Reading a nanobody interface on a Bacteroides TlpA family protein

The starting design is a nanobody that meets its target, a TlpA family protein disulfide reductase from Bacteroides, mostly through CDR3. All structures and outcomes here are model predictions, and experiments might show something different.

Target sequence: MKDTAGKEWGNAEVSGRPMVLNFWYTSCGPCIGEMPELNKWVELYPDVTYLATTFDSAAQIKKIVESRPFRFTQIADELFFFDTFHVSGMPVTILTDKKGIIRHIEEGTGMAKLRYMTDLLKRMVEE

Starting nanobody: EVQLQASGGGFVQPGGSLRLSCAASGSLGGFNAIGWFRQAPGKEREFVSAISTSRSGISYYADSVKGRFTISRDNSKNTVYLQMNSLRAEDTATYYCAPAVIVGSLILQDYWGQGTQVTVSS

Structure prediction before any mutation:
Amino acid sequence: MKDTAGKEWGNAEVSGRPMVLNFWYTSCGPCIGEMPELNKWVELYPDVTYLATTFDSAAQIKKIVESRPFRFTQIADELFFFDTFHVSGMPVTILTDKKGIIRHIEEGTGMAKLRYMTDLLKRMVEE
Amino acid sequence: EVQLQASGGGFVQPGGSLRLSCAASGSLGGFNAIGWFRQAPGKEREFVSAISTSRSGISYYADSVKGRFTISRDNSKNTVYLQMNSLRAEDTATYYCAPAVIVGSLILQDYWGQGTQVTVSS
């Protein structure tokens, strides 16, 4: 996967740190609604890799993030969503530990789900 | 909860072949792939191969095994196979199959179940 700055992200690039991988799209209201809470993670736990991936273009992402900050590294133009997750189940958030093991897959969002993932992220950082 | 059982390991001479099986039961949930991973004693675990469980059925391989290993899926038996040809001593390891998520070139894995030993020795 390449981010909007041209950096390649594969298993070697994410190894050794916890990762949060968020699946979203620019017309997904719930995806946008959770961004303030996700941004808090970036401030609190800077030694974590934060990737956001979407099928939307870099230009579509820019339009949204200009007024609604999203501090994750942006990966545009990824069509693999249609092989993996249905858009009606978005957002999807995957948390992996520093060994690359999936610790949680969350479909959807909400305060209880965000609280659970925040607690898990804290634990993974301290391991 | 998906449960995966790896089998088919054994002893083989260099240049030989083995076929590993990964029998699946239960639901994959949010995982979209089944992957093969291996770990030799004293070494870090390493990715070997994965196959998407979506309609596309796209297969992925580590560079070290490309052209020698083939992953396949038999949906009627709910089983994933790893055909290992042209085996080398450095392929000696315990092999695990695990649920995975494929995201472009990124392959994320779940916990490992029991593995199956592959030993390549003359």

Numbering is sequential along each chain. Residues belong to the nanobody unless marked as the target's.

In CDR3, V101, V103, L106 and L108 lie against largely hydrophobic target surface, while S105, I107 and Q109 form hydrogen bonds. F31 and N32 of CDR1 and S54 of CDR2 add further contacts. Each trial modifies the incumbent, the best design so far.

Problem 1. N32 packs against target T84 and hydrogen-bonds to it. Q109 rests on target I101 and shares a backbone hydrogen bond with target I102. What do N32L and Q109N do together?

Solution. The modelled interaction holds about level, so the incumbent stays. L32 trades target T84 for F81 and F85. N109 keeps the backbone bond but loses target I101, and F31 loses its packing. Gains and losses may cancel.

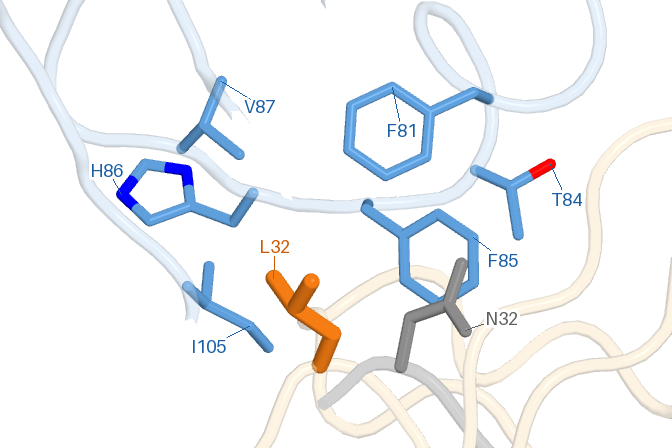
N32L near target F81, T84 and F85, with the old side chain gray, the new one orange and target residues blue. Each close-up shows one of several predicted models, with close polar atoms joined by dashes; a bond that most other predictions lack is treated as absent in the text.

Problem 2. Y111 in CDR3 only grazes target I101. What follows when Y111F removes its hydroxyl?

Solution. Little changes in the modelled interaction, and Y111 remains. Phenylalanine grazes the same residue, suggesting that the hydroxyl contributes little.

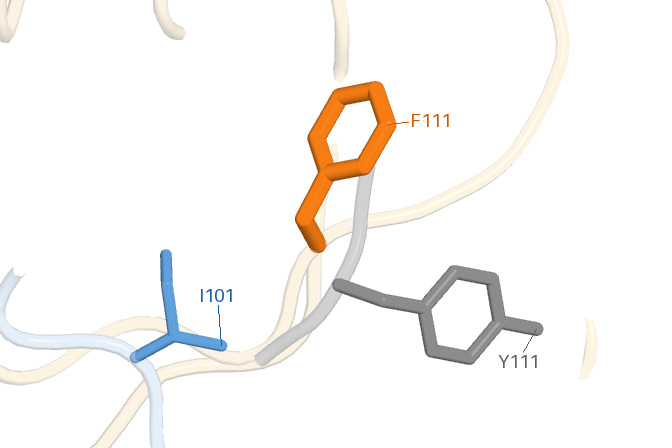
Y111F beside target I101.

Problem 3. N32 bonds to target T84, and V101 sits against target I94 and I102. How does N32M with V101K fare?

Solution. The modelled interaction gets weaker, and the pair is dropped. No reliable pose emerges. Placing a charged lysine among isoleucines is plausibly costly, but either change could be responsible.

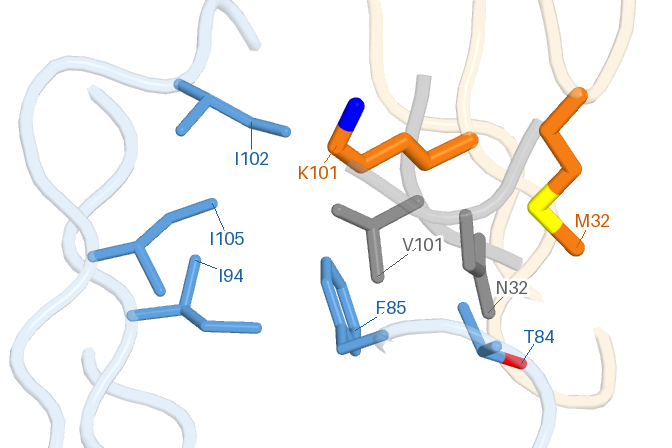
V101K and N32M near target T84, F85, I94 and I102.

Problem 4. I107 hydrogen-bonds to target N11 through its backbone. What is the effect of I107H?

Solution. A much weaker modelled interaction rules it out. The variant has no dependable pose. Histidine offers the same backbone groups, so the contacts do not explain the loss.

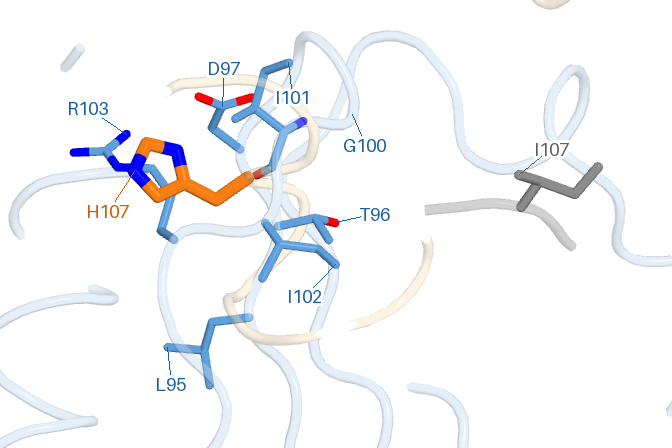
I107H laid onto the earlier design's pose, near target T96, D97, I101 and I102.

Problem 5. V101Y puts an aromatic ring where valine meets target I94 and I102. What happens?

Solution. The modelled interaction gets far weaker, and valine stays. The complex cannot be placed with confidence. Tyrosine is bulkier and carries a hydroxyl, so this site probably needs something compact and nonpolar.

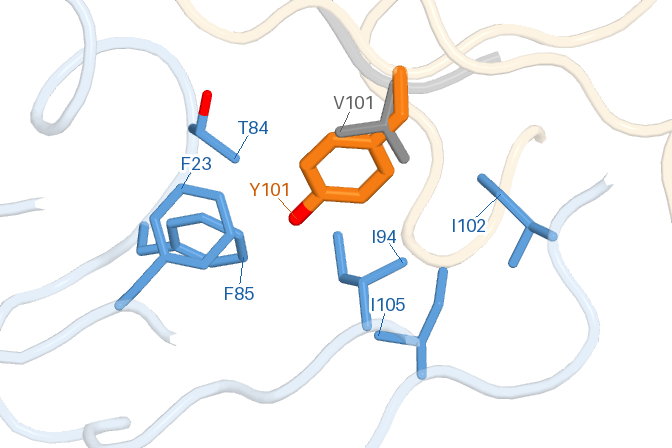
V101Y among target F23, F85, I94 and I102.

Problem 6. I58 in CDR2 has no lasting contact with the target. Does I58M make a difference?

Solution. The modelled interaction is essentially unchanged, as is the incumbent. Methionine finds no steady partner either, so the position appears peripheral.

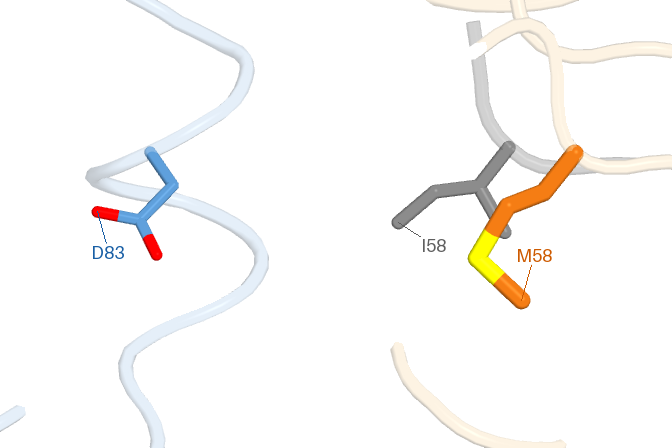
I58M with target D83.

Problem 7. S54 rests against target D83. What comes of adding a methyl group with S54T?

Solution. The modelled interaction stays much the same, and serine is retained. Threonine makes no consistent contact, which suggests that touching target D83 is worth little.

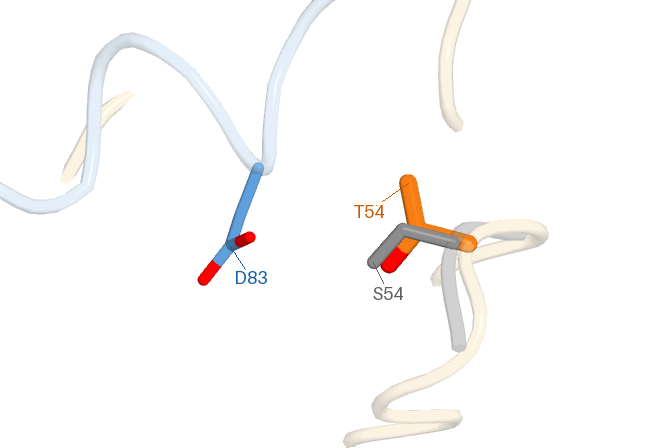
S54T near target D83.

Problem 8. G30 in CDR1 brushes target F85, I105 and E107, while the nanobody's I102 brushes target T84. What results from G30S with I102N?

Solution. The modelled interaction weakens sharply, and both are discarded. There is no trustworthy pose. Such faint original contacts cannot explain this; one or both changes may disturb a loop's shape.

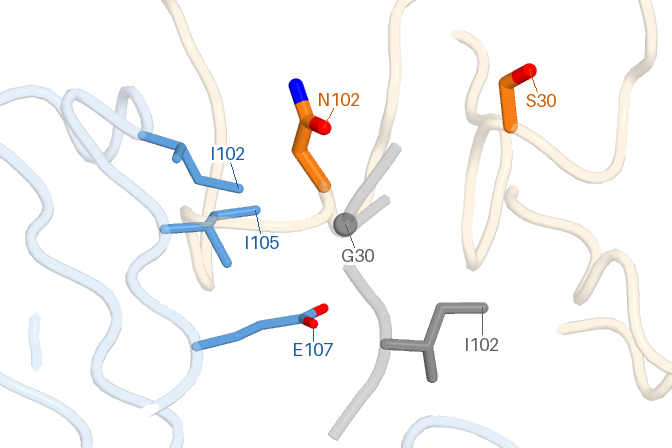
I102N and G30S laid onto the earlier design's pose, near target I102, I105 and E107.

Problem 9. S54Y offers target D83 a much larger neighbour than serine. How does the design respond?

Solution. With the modelled interaction about the same, the incumbent stands. Tyrosine packs against target D83 just as serine does, so this spot seems to have room without rewarding bulk.

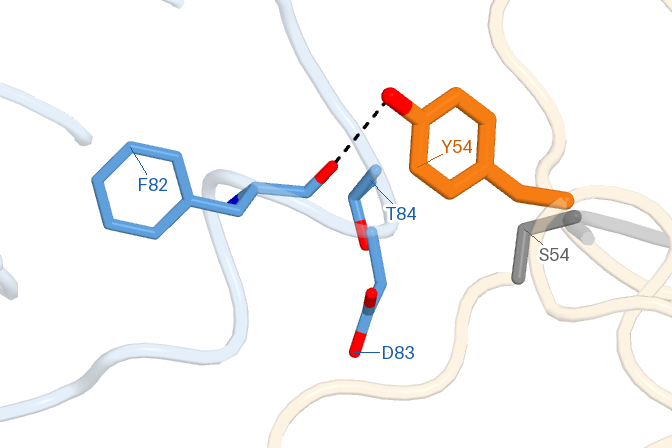
Y54 from S54Y beside target F82, D83 and T84.

Problem 10. S54 touches target D83, and V103 nestles against target M1, F23 and F80. What do S54R and V103L do?

Solution. The modelled interaction gets weaker, so neither is kept. R54 bonds to the backbone of target D83 and T84 and packs on T84, while S105 gains a bond to target E8. L103 exchanges target F80 for F81. Since position 54 tolerates other changes, a poorer leucine fit is plausible, though not isolated.

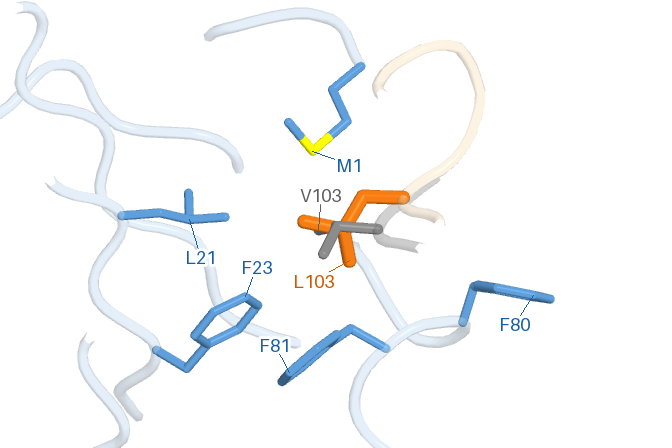
V103L among target M1, L21, F23, F80 and F81.

Problem 11. G30 lies just within reach of target F85, I105 and E107. What does G30L do?

Solution. The modelled interaction gets stronger, and this variant becomes the incumbent. Leucine packs against target F85 and I105, probably covering hydrophobic surface that glycine, with no side chain, leaves open.

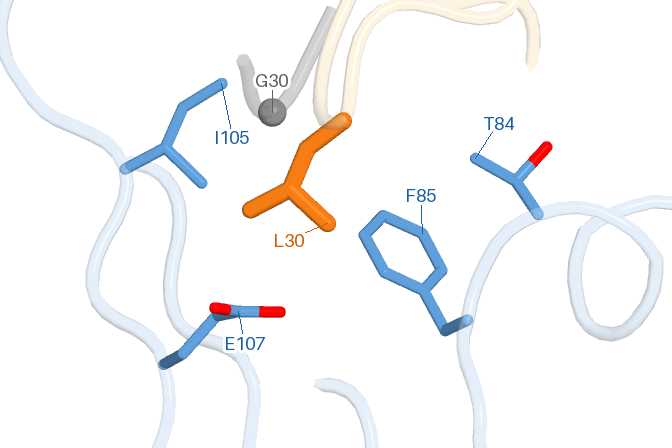
G30L near target F85, I105 and E107.

Problem 12. Y111 makes only glancing contact with target I101. What if Y111G removes the whole side chain?

Solution. A stronger modelled interaction results, and G111 joins L30 in the incumbent. The contact remains glancing and offers no explanation. Because phenylalanine was neutral, losing the ring or gaining backbone freedom may help CDR3 settle.

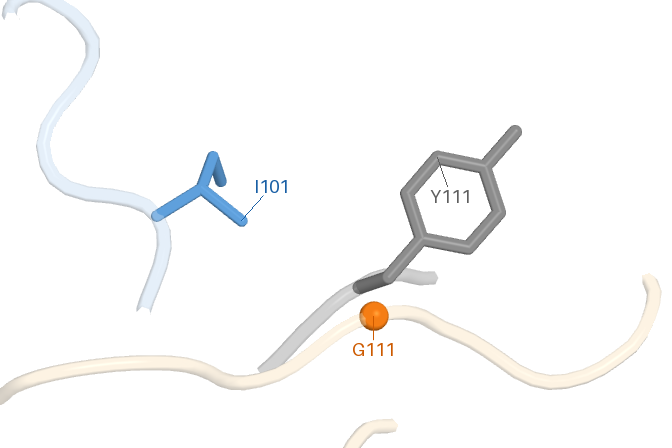
Y111G beside target I101.

Problem 13. S52 in CDR2 has no steady target partner, and D110 in CDR3 skims target I101 and I102. How does S52T with D110G turn out?

Solution. The modelled interaction gets much stronger, and both changes are carried forward. Their own contacts are unchanged, but L108 now also reaches target I94. Removing a charge near hydrophobic surface, or loosening the loop, may seat CDR3 better, although neither change is tested alone.

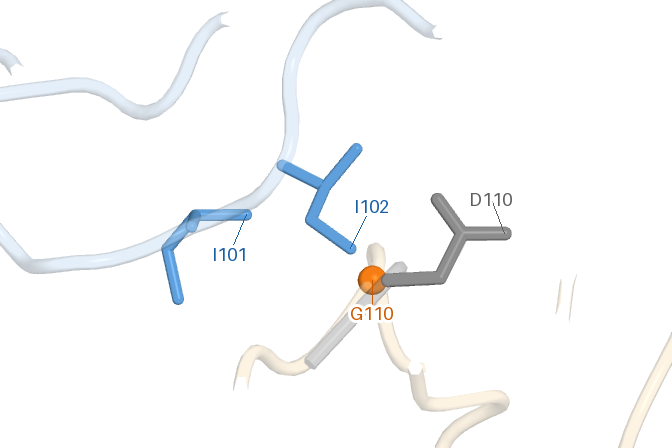
D110G near target I101 and I102.

Problem 14. In the incumbent, L106 lies against target M1, G10, N11 and M19. What does L106F bring?

Solution. The modelled interaction hardly moves, and leucine stays. Phenylalanine keeps those partners and adds target W9, V14 and L51, while L30 reaches target E107. The site apparently accepts either hydrophobic residue, and wider contact need not mean a better fit.

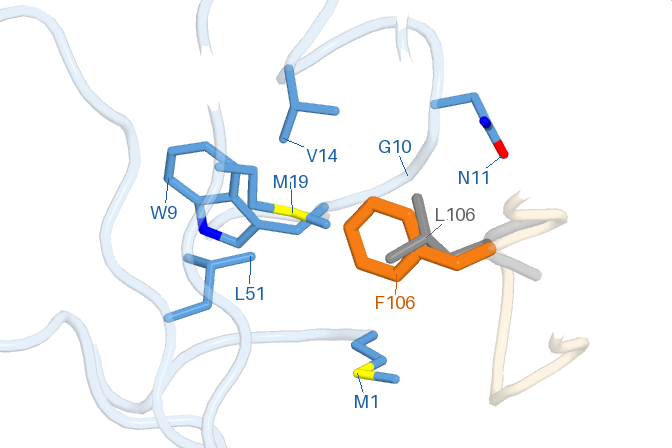
L106F among target M1, W9, N11, V14, M19 and L51.

Problem 15. S105 bonds to the backbone of target M1, and the backbone of I107 bonds to target N11. What is the effect of S105T with I107F?

Solution. The pair makes the modelled interaction weaker and is set aside. Both bonds survive, T105 adds one to the backbone of target W9, and N32 regains its bond to target T84. However, L108 loses target I94. Poorer seating of the loop may outweigh the added bonds, with the responsible change uncertain.

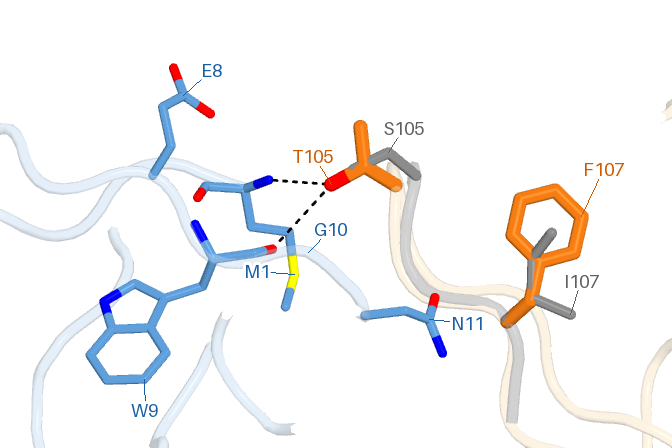
S105T and I107F near target M1, W9 and N11.

Problem 16. V101 now packs against target I102, and G104 lightly touches target F80. What follows from V101N with G104V?

Solution. The modelled interaction gets far weaker, leaving the incumbent in place. No convincing pose is found. Asparagine, like lysine and tyrosine, brings a polar group to a hydrophobic site, but replacing glycine could also strain the loop.

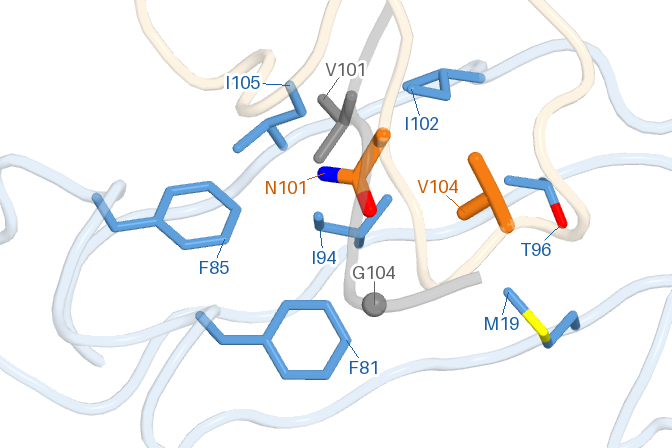
V101N and G104V near target F81, F85, I94 and I102.

Problem 17. I107N places a small polar side chain on the backbone that bonds to target N11. What happens?

Solution. The modelled interaction weakens greatly, and isoleucine remains. The bond persists and S105 gains one to the backbone of target W9, yet L106 loses target N11 and L108 loses target I94. Together with the histidine and phenylalanine variants, this suggests that isoleucine shapes the loop for its neighbours.

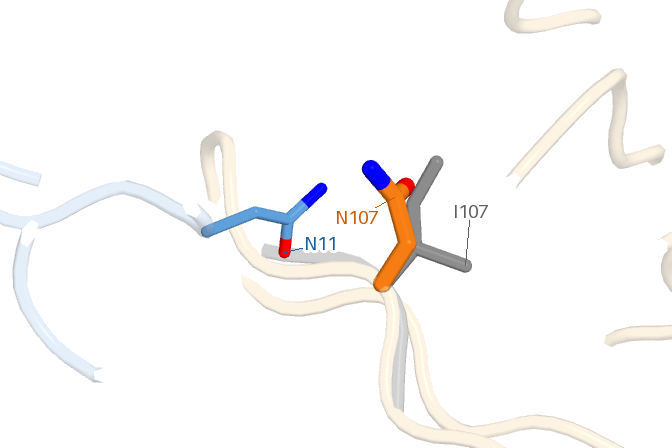
I107N beside target N11.

Problem 18. F31 covers target I102 and I105, while L108 fits against target M19, I94, T96 and I102. How do F31Y and L108K fare?

Solution. The modelled interaction becomes far weaker, and the pair is rejected. The pose shifts and neither new residue holds a steady contact. N32 loses target T84, L106 loses target N11, and V103 moves from target F80 to F81. Burying lysine's charge is a likely cost, though tyrosine's hydroxyl may contribute.

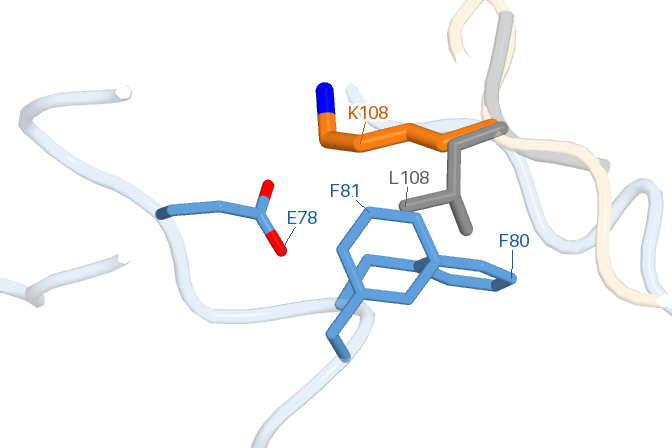
L108K with the old binder laid onto the new pose, near target E78, F80 and F81.

The best design overall comes from trial 13 and carries G30L, S52T, D110G and Y111G. Its modelled interaction is much stronger than at the start, and its interface is predicted with confidence.

Final nanobody: EVQLQASGGGFVQPGGSLRLSCAASGSLGLFNAIGWFRQAPGKEREFVSAITTSRSGISYYADSVKGRFTISRDNSKNTVYLQMNSLRAEDTATYYCAPAVIVGSLILQGGWGQGTQVTVSS

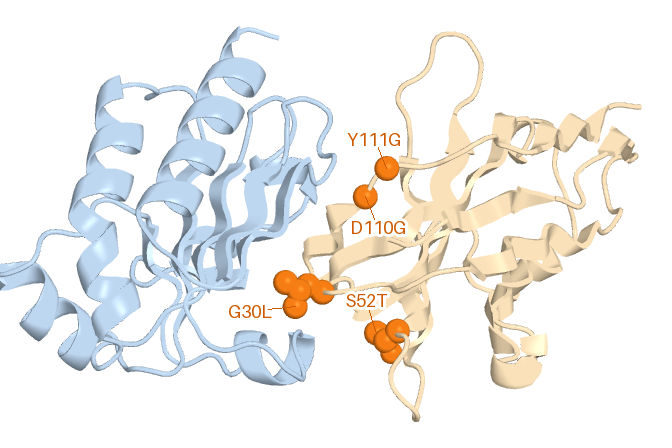
The whole final complex, with the target pale blue, the nanobody pale orange and side chains that differ from the start as orange spheres.

For this target, the predictions favor hydrophobic coverage led by CDR3. That means compact valines at 101, against target I102, and at 103, against target M1, L21, F23 and F80. Leucine suits 108, against target M19, I94, T96 and I102, while 106 accepts leucine or phenylalanine. In CDR1, L30 and F31 cover target F85, I102 and I105.

Hydrogen bonds to the target's M1, N11 and I102 come from S105 and the backbones of I107 and Q109. From the framework, R45 bonds to the backbone of target K99 and W112 packs on target I101. Glycine is favored at 111 and, alongside T52, at 110, whereas 54 and 58 offer little gain.

The predictions argue against bulk or polarity at 101, against replacing I107, and probably against charge at 108. Extra hydrogen bonds do not appear to compensate for disturbed hydrophobic packing.